# Antibody Fv variants against a DUF1540 domain

How can an antibody grip a surface made mostly of loops, where aromatic rings lie among polar groups and charges of both signs? Burying the rings can be favorable, but polar groups that lose their water need new partners. This was the problem posed by a DUF1540 domain-containing protein from unclassified Candidatus Omnitrophota. Nothing was measured: every structure and outcome here came from computational prediction.

Target sequence, possibly one domain of the protein: MDMKMPAVNQCNADQCAYNSDNQCHAIAITIGDENNPLCDTAFKYSTKGGVPELAGSVGACKVTSCKLNKSLECSSGGIEVKMHSNNPACNTFQTK

Starting Fv: VH: QVQLQETGGGLVQPGGSMKISCVTSGFTFSKYFMSWVRQSPGKGLEWVAEIAMRKQGGTTYYAPSVKGRFTVSRDDSQNMVYLQMNNLRAEDTGIYYCAQTNIPIPALGYWGQGTTVTVSS VL: DIVLTQTPLTLPVSPGQRATISCRASQSLLLFRINYLNWYQQKPGQPPKLLVHAASKLHSGVPARFSGSGSGTDFTLTIHPVEPEDFATYYCQQHYEPPYTFGGGTKLEIK

Computed backbone of the complex, before any changes:
Amino acid sequence: MDMKMPAVNQCNADQCAYNSDNQCHAIAITIGDENNPLCDTAFKYSTKGGVPELAGSVGACKVTSCKLNKSLECSSGGIEVKMHSNNPACNTFQTK
Amino acid sequence: QVQLQETGGGLVQPGGSMKISCVTSGFTFSKYFMSWVRQSPGKGLEWVAEIAMRKQGGTTYYAPSVKGRFTVSRDDSQNMVYLQMNNLRAEDTGIYYCAQTNIPIPALGYWGQGTTVTVSS
Amino acid sequence: DIVLTQTPLTLPVSPGQRATISCRASQSLLLFRINYLNWYQQKPGQPPKLLVHAASKLHSGVPARFSGSGSGTDFTLTIHPVEPEDFATYYCQQHYEPPYTFGGGTKLEIK
């Protein structure tokens, strides 16, 4: 049985080292800074990183107040990440 | 212990060229970005150039005031960083420091003692 | 270019007192929960020496009497208590984007 992580369908954090063309290329991201649905993987660096051929996936979610959080995993079919102030956040987050 | 030492400064006429060097020890040189910063009484501290580690392509970055005239390079086999300065101007006069740029959150963590470059007719 | 404005230009204090130095950036230095603002100390005839990075993180070997605070555009270096060896010039520096600019400096002087 293949375990499939939800995709990061798009991300507009264009200053993130893992972002190219509004797409995340980190192998997996973590969502959550305590109860805030922020991308905890976002990183400013002098060069781009990640795996260019790969669309990023959600590896973990720490946001227990999200109805899509099942056992600290995202149960969505995919997420959208958008800049909120100065940090990207899961725009798919839904309050219980 | 981390050590950095610049050499090669001196007097040069406007329009002239000069190459300064920085020899380093006490850290794994190939794993760090390196920077040049200059200081003058009129302009204070001014970042001049930066060179990435070779593993990340050795990319170079320049302040607008020196872009097109200065070239930063590195020799990882000798733990050295260089600054080739062409078409020098009076405003390039100052003390030139090399510095190790800390990662992943950048700061100029260790500095050399500096070498003085004077551009005067 | 990001402009860093330091105040005051000169700060007279006596040993044992608190010194507070301000740095204001012309744009926010905060991205992904990190402030790209550093503080350096420079004594005459010496190169600058890193004190604080990421606004508030003390560099290795820096005494606990130094502290950095602030976020976004407004940053503060605090020295408490001031010791005789702390009389020097202090610079803030942004490492958010090239050119990586410095403040004009604050000279800490014995009162």

Numbering is sequential along each chain. Binder residues are marked HC (heavy chain) or LC (light chain), and unmarked residues belong to the target. Each variant was built on and compared with the parent, the best design up to that point.

At the start, the HC faced the stretch from F43 to T47. LC CDR-L1 reached Q15, K44, N86 and the acidic pair D33 and D40, while LC Y96 also met Q15 and K44.

## 1. HC I103M/I105P

What HC I103M/I105P did, basically, was boost predicted binding, and this variant became the parent. In CDR-H3, HC I103 had only grazed Y45, whereas the longer, flexible methionine lay against it. HC E50 also replaced HC Q56 in hydrogen bonding to Y45. HC position 105 had no consistent target contact before or after, though proline may have stiffened the loop. Neither mutation could be credited alone.

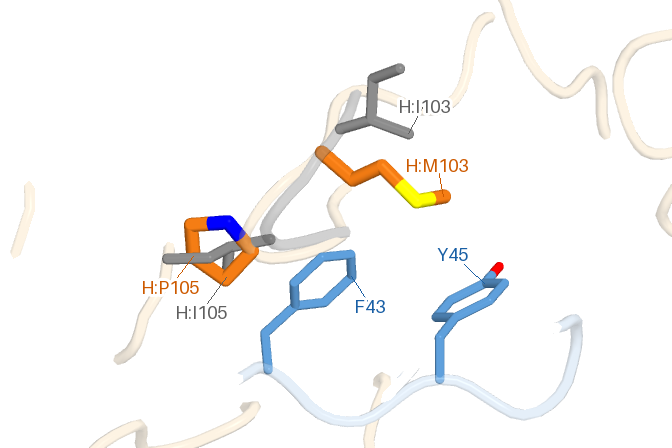
HC I103M/I105P near F43 and Y45, with the old binder laid onto the new pose, old side chains in gray, new ones in orange and target residues in blue. The close-ups each come from a single predicted structure, whose polar contacts are dashed; only those that persist from model to model count as bonds in the text.

## 2. HC F33L/R54K and LC H95F/E97D

The takeaway for HC F33L/R54K with LC H95F/E97D was that predicted binding improved, and all four were carried forward. In CDR-L3, LC F95 settled against Y45 and LC D97 formed a salt bridge with K44, where their predecessors had made only glancing contact. In CDR-H1, HC L33 kept the phenylalanine's contact with Y45 but lost T47. HC position 54 stayed clear of the target. Nonpolar cover for the ring and a countercharge for the lysine were plausible, but unseparated, contributions.

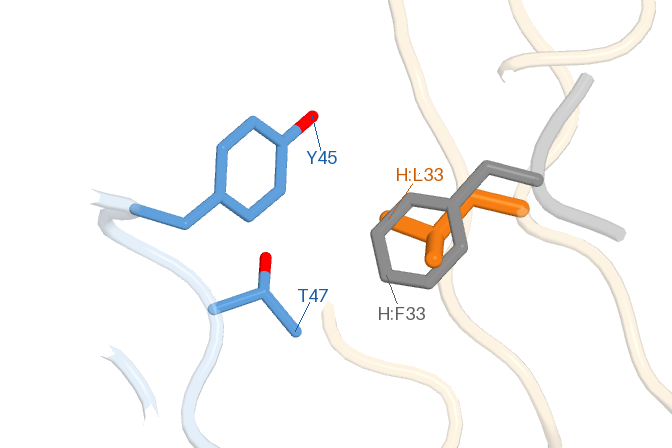
HC F33L with Y45 and T47.

## 3. LC R33Q/Y96Q

For LC R33Q/Y96Q, the predicted effect on binding was strongly unfavorable. In the parent, LC R33 formed salt bridges with D33 and D40 and a hydrogen bond to the C39 backbone. LC Y96 lay along K44 and held it through a backbone hydrogen bond. The variant could not be placed reliably, so its contacts were unknown. Glutamine offers neither a charge nor a ring, and either loss may have mattered.

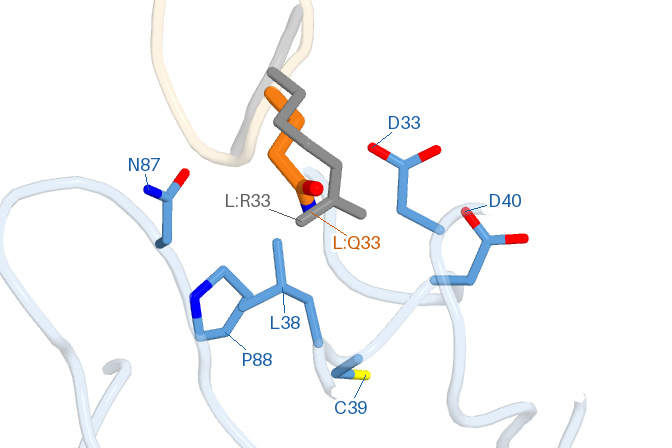
LC R33Q with D33, L38, C39, D40, N87 and P88.

## 4. LC L31W

LC L31W boosted predicted binding and became the parent. The leucine in CDR-L1 had touched Q15, K44 and N86. Tryptophan spread across Q15, C16, A42, F43, K44 and M83 and hydrogen bonded to Q15. Beside it, LC F32 traded A13 and Q15 for L38 and N87, and LC L30 gained a backbone hydrogen bond to N86. An indole, with its broad nonpolar face and single NH donor, apparently suited this wide, partly polar patch.

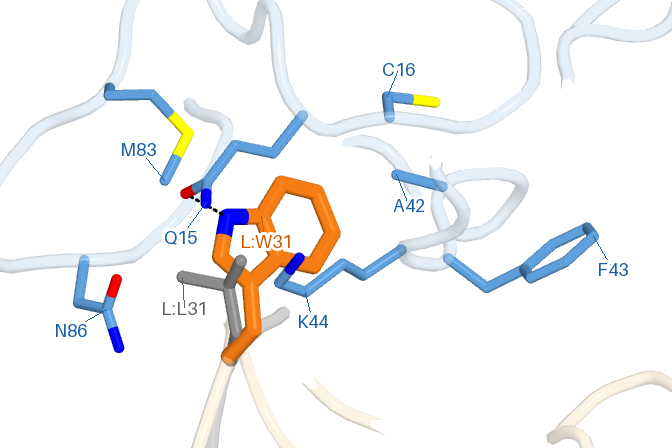
LC L31W with Q15, C16, A42, F43, K44, M83 and N86.

## 5. HC T101Q

The takeaway for HC T101Q was that predicted binding deteriorated. Both residues at this CDR-H3 position only brushed Y45, but their surroundings changed. HC E50 lost its hydrogen bonds to Y45 and T47 and found S46 instead, while HC M103 left Y45 and HC P104 met it. The longer polar side chain may have unsettled the arrangement around the tyrosine.

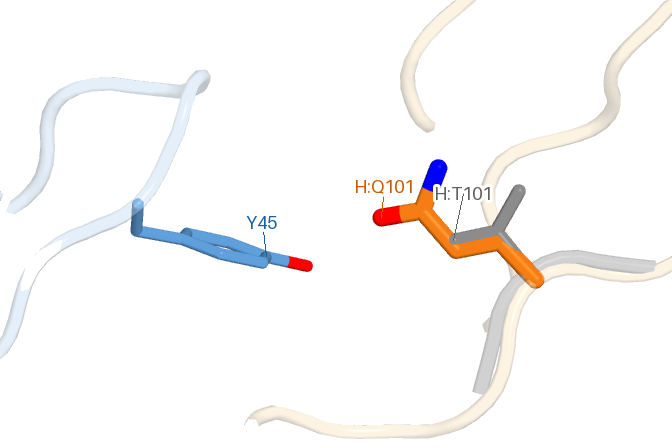
HC T101Q near Y45, with the old binder laid onto the new pose.

## 6. HC T101V

For HC T101V, the predicted effect on binding was about neutral, so the parent stayed. Valine has nearly the shape of threonine and remained at the edge of Y45, while framework residue HC Y61 picked up T47. The threonine hydroxyl therefore seemed dispensable.

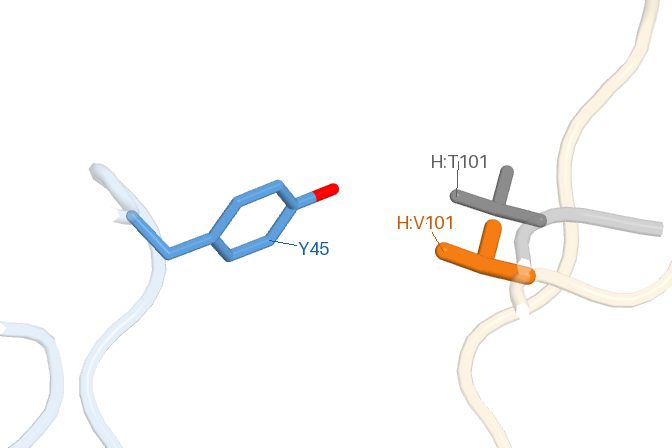
HC T101V with Y45.

## 7. HC E50F and LC W31N

What HC E50F with LC W31N did was sharply reduce predicted binding. No trustworthy complex emerged. In the parent, HC E50 in CDR-H2 hydrogen bonded to Y45 and T47, which a phenylalanine side chain cannot do. LC W31 covered a patch far wider than asparagine could span. Both sides of the interface changed at once, so the cost could not be divided between them.

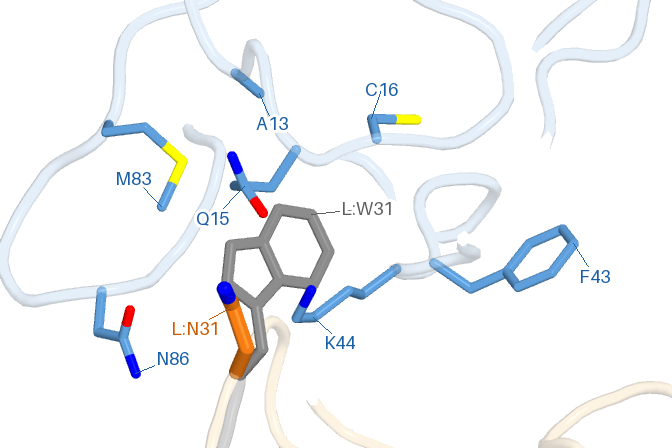
LC W31N with A13, Q15, C16, F43, K44, M83 and N86.

## 8. LC W31L/R33Y

The takeaway for LC W31L/R33Y was a steep fall in predicted binding. LC L31 returned to its smaller footprint without the hydrogen bond to Q15, and LC F32 shifted back toward A13 and Q15. LC Y33 met L38 and hydrogen bonded to N87, but the salt bridges to D33 and D40 were gone. Undoing the tryptophan presumably explained part of the fall, and removing the acids' countercharge may have added to it.

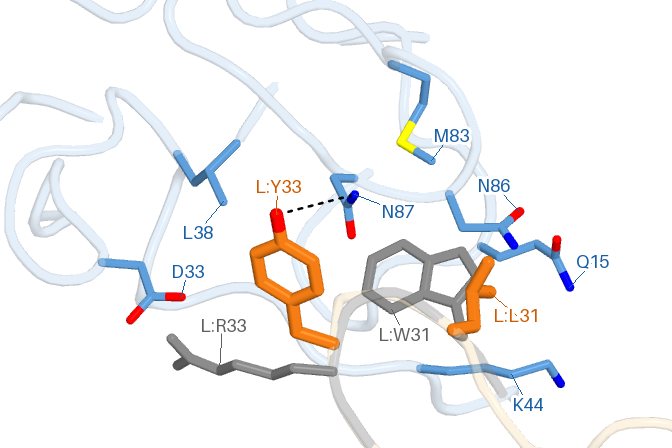
LC W31L/R33Y with Q15, D33, L38, K44, M83, N86 and N87.

## 9. HC P106M

For HC P106M, the computed effect on binding was strongly unfavorable. Proline and methionine both rested against Y45, so the contacts did not explain the result. One possibility was that the proline ring, which restricts the backbone, held CDR-H3 in a shape that fitted the target.

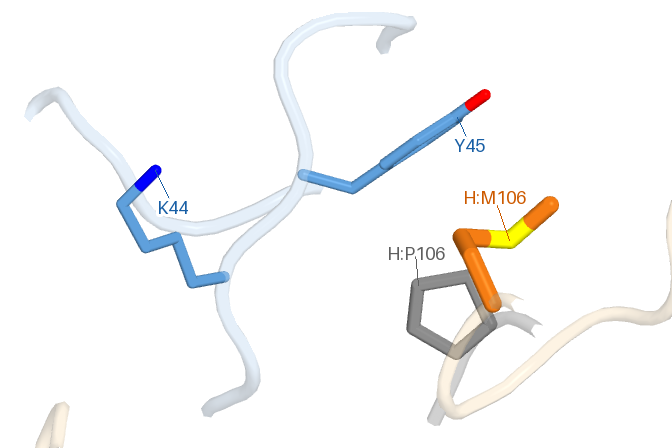
HC P106M with K44 and Y45.

## 10. HC T101L

HC T101L left predicted binding basically as it was and was not kept. Leucine reached Y45 more fully than threonine had, and LC Y100 also met the ring, but HC L33 lost it. The changes may have cancelled. Since valine and leucine were both tolerated, glutamine's drawback was more likely its polar amide than its bulk alone.

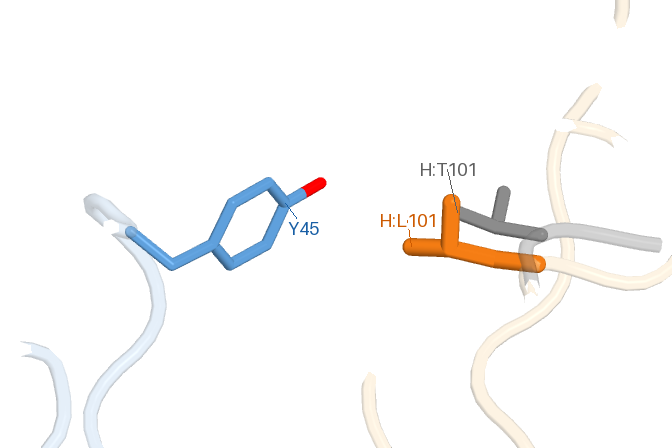
HC T101L with Y45.

## 11. LC Y96D/P98K

The takeaway for LC Y96D/P98K was weaker predicted binding. LC D96 kept the backbone hydrogen bond to K44 and formed a salt bridge with it, but the tyrosine's packing and the LC D97 salt bridge both disappeared. LC K98 hydrogen bonded to S46 and T47, where proline had only skimmed S46. The salt bridge had merely moved, and exposed hydrogen bonds, which compete with water, may not have repaid the loss of the aromatic ring or the proline's rigidity.

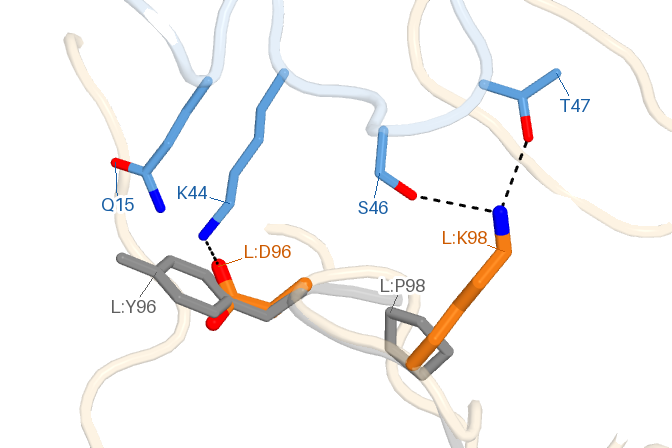
LC Y96D/P98K with Q15, K44, S46 and T47.

## 12. HC L33F and LC Y96R

For HC L33F with LC Y96R, the predicted effect on binding was very unfavorable. HC F33 touched Y45 and T47, as the leucine did in this parent. LC R96 retained the packing and backbone hydrogen bond with K44 but brought a positive charge close to that lysine, and LC L30 lost its hydrogen bond to N86. Repulsion was a reasonable suspect, although the arginine was not tested alone.

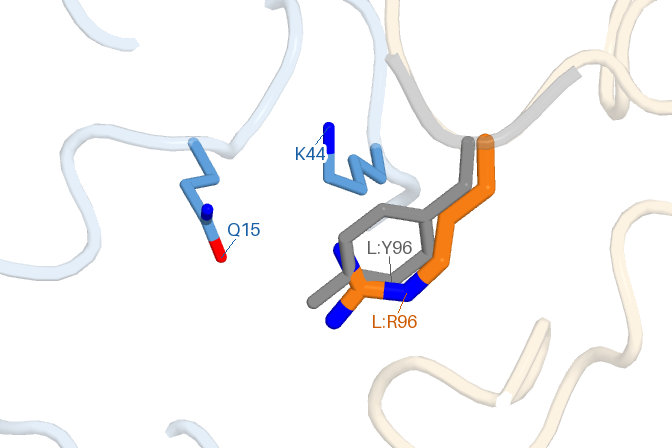
LC Y96R with Q15 and K44.

## 13. HC Q56N

What HC Q56N did to predicted binding was leave it about the same, and the parent was retained. The CDR-H2 glutamine lightly touched T47, K48 and G49, and the shorter asparagine did likewise with K48, G49 and G50. At this loosely engaged rim, the length of the amide seemed to matter little.

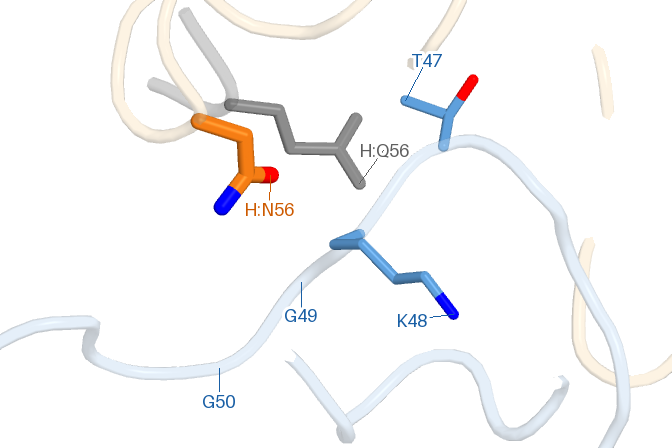
HC Q56N with T47, K48, G49 and G50.

## 14. HC M103P

The takeaway for HC M103P was that predicted binding declined. Methionine had lain against both F43 and Y45, while proline made no lasting contact with the target. A new hydrogen bond from HC Y61 to the S46 backbone did not make up the difference. Proline was probably too short to cover the rings, and it may also have bent the loop.

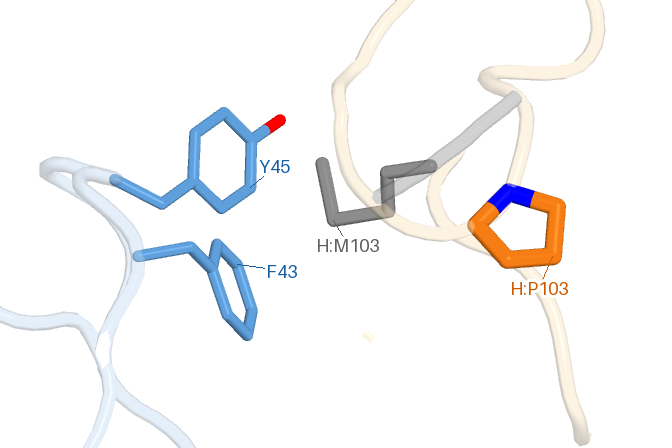
HC M103P with F43 and Y45.

## 15. HC M103I

For HC M103I, the effect on modelled binding was roughly neutral, and methionine stayed. Isoleucine, the starting residue, now reached both F43 and Y45, so the position seemed to need nonpolar reach more than methionine specifically. This hinted that HC I105P had contributed in variant 1, though the background had changed since then.

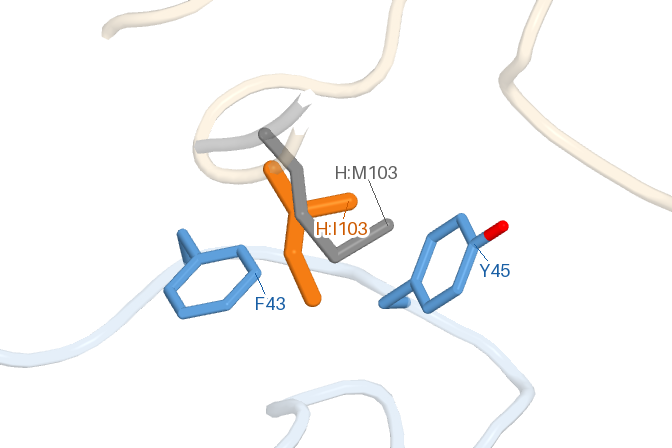
HC M103I with F43 and Y45.

## 16. HC P104Y

What HC P104Y did was raise predicted binding, making it the parent. Both the CDR-H3 proline and the tyrosine contacted F43, and the only added contact was between LC P98 and S46. The contacts thus explained little, but a larger aromatic face may have covered the phenylalanine better.

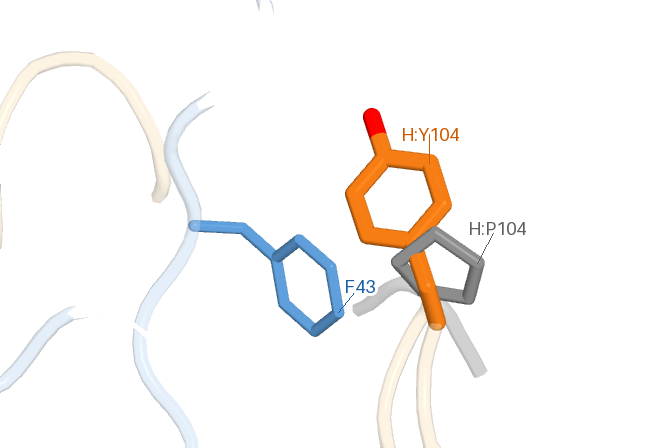
HC P104Y with F43.

## 17. LC Y36I/Y96Q

The takeaway for LC Y36I/Y96Q was that predicted binding deteriorated badly. The variant's placement was too uncertain to read contacts from. In the parent, LC Y36 in CDR-L1 and LC Y96 both lay against K44 and made hydrogen bonds with it involving backbone atoms. Aromatic rings suit a lysine's long hydrocarbon stem and charged tip, and removing both probably left K44 poorly held.

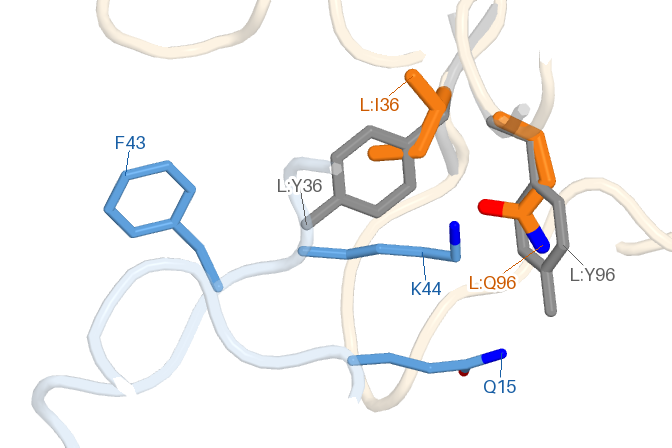
LC Y36I/Y96Q near Q15, F43 and K44, with the variant laid onto the earlier design's pose.

## 18. HC L33V and LC F32Y/Y36R/Y96N

For HC L33V with LC F32Y/Y36R/Y96N, the predicted effect on binding was heavily unfavorable, and no dependable binding arrangement was found. The mutations shortened a side chain beside Y45 and T47, added a hydroxyl to the ring that sat against D33, L38, N87 and P88, and replaced both tyrosines around K44, one with a like charge. Any of these could have contributed.

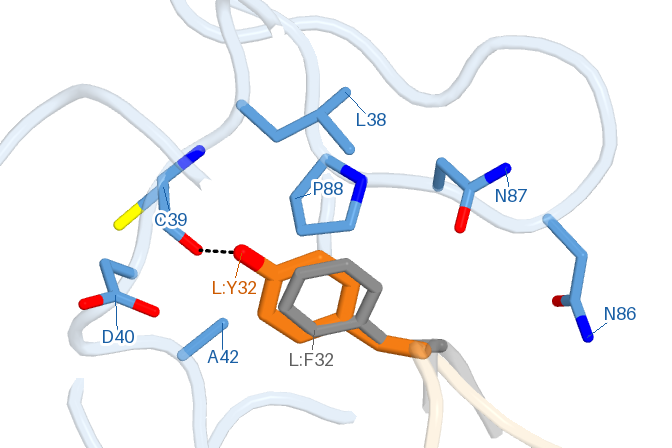
LC F32Y with L38, C39, D40, A42, N86, N87 and P88.

## The best design and what the target wanted

Variant 16 was the best overall, with a confidently modelled interface and much better predicted binding than the start. It carried HC F33L/R54K/I103M/P104Y/I105P and LC L31W/H95F/E97D.

Final Fv: VH: QVQLQETGGGLVQPGGSMKISCVTSGFTFSKYLMSWVRQSPGKGLEWVAEIAMKKQGGTTYYAPSVKGRFTVSRDDSQNMVYLQMNNLRAEDTGIYYCAQTNMYPPALGYWGQGTTVTVSS VL: DIVLTQTPLTLPVSPGQRATISCRASQSLLWFRINYLNWYQQKPGQPPKLLVHAASKLHSGVPARFSGSGSGTDFTLTIHPVEPEDFATYYCQQFYDPPYTFGGGTKLEIK

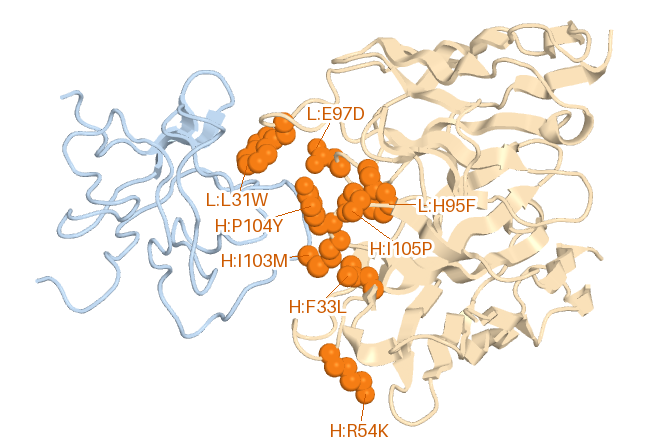
The whole final complex, with the target in pale blue, the binder in pale orange and side chains that differ from the start as orange spheres.

The predictions favored nonpolar cover for F43 and Y45: tyrosine at HC 104, methionine or isoleucine at HC 103, and proline over methionine at HC 106. HC L33 and LC F95 also lined Y45, and HC E50 supplied hydrogen bonds to Y45 and T47. On the other side, they favored tryptophan at LC 31 for the patch around Q15 and M83, with LC F32 beside it joining backbones with N86.

The favored designs paired D33 and D40 with LC R33, and surrounded K44 with LC Y36, LC Y96 and the acidic LC D97. Every variant that replaced LC R33 or LC Y96 had weaker predicted binding, although all carried other mutations too. HC 56 tolerated asparagine, and HC 101 tolerated valine or leucine. The predictions argued against glutamine at HC 101 and proline at HC 103 and, less directly, against shrinking LC W31, stripping the rings from around K44 or placing a positive charge next to it.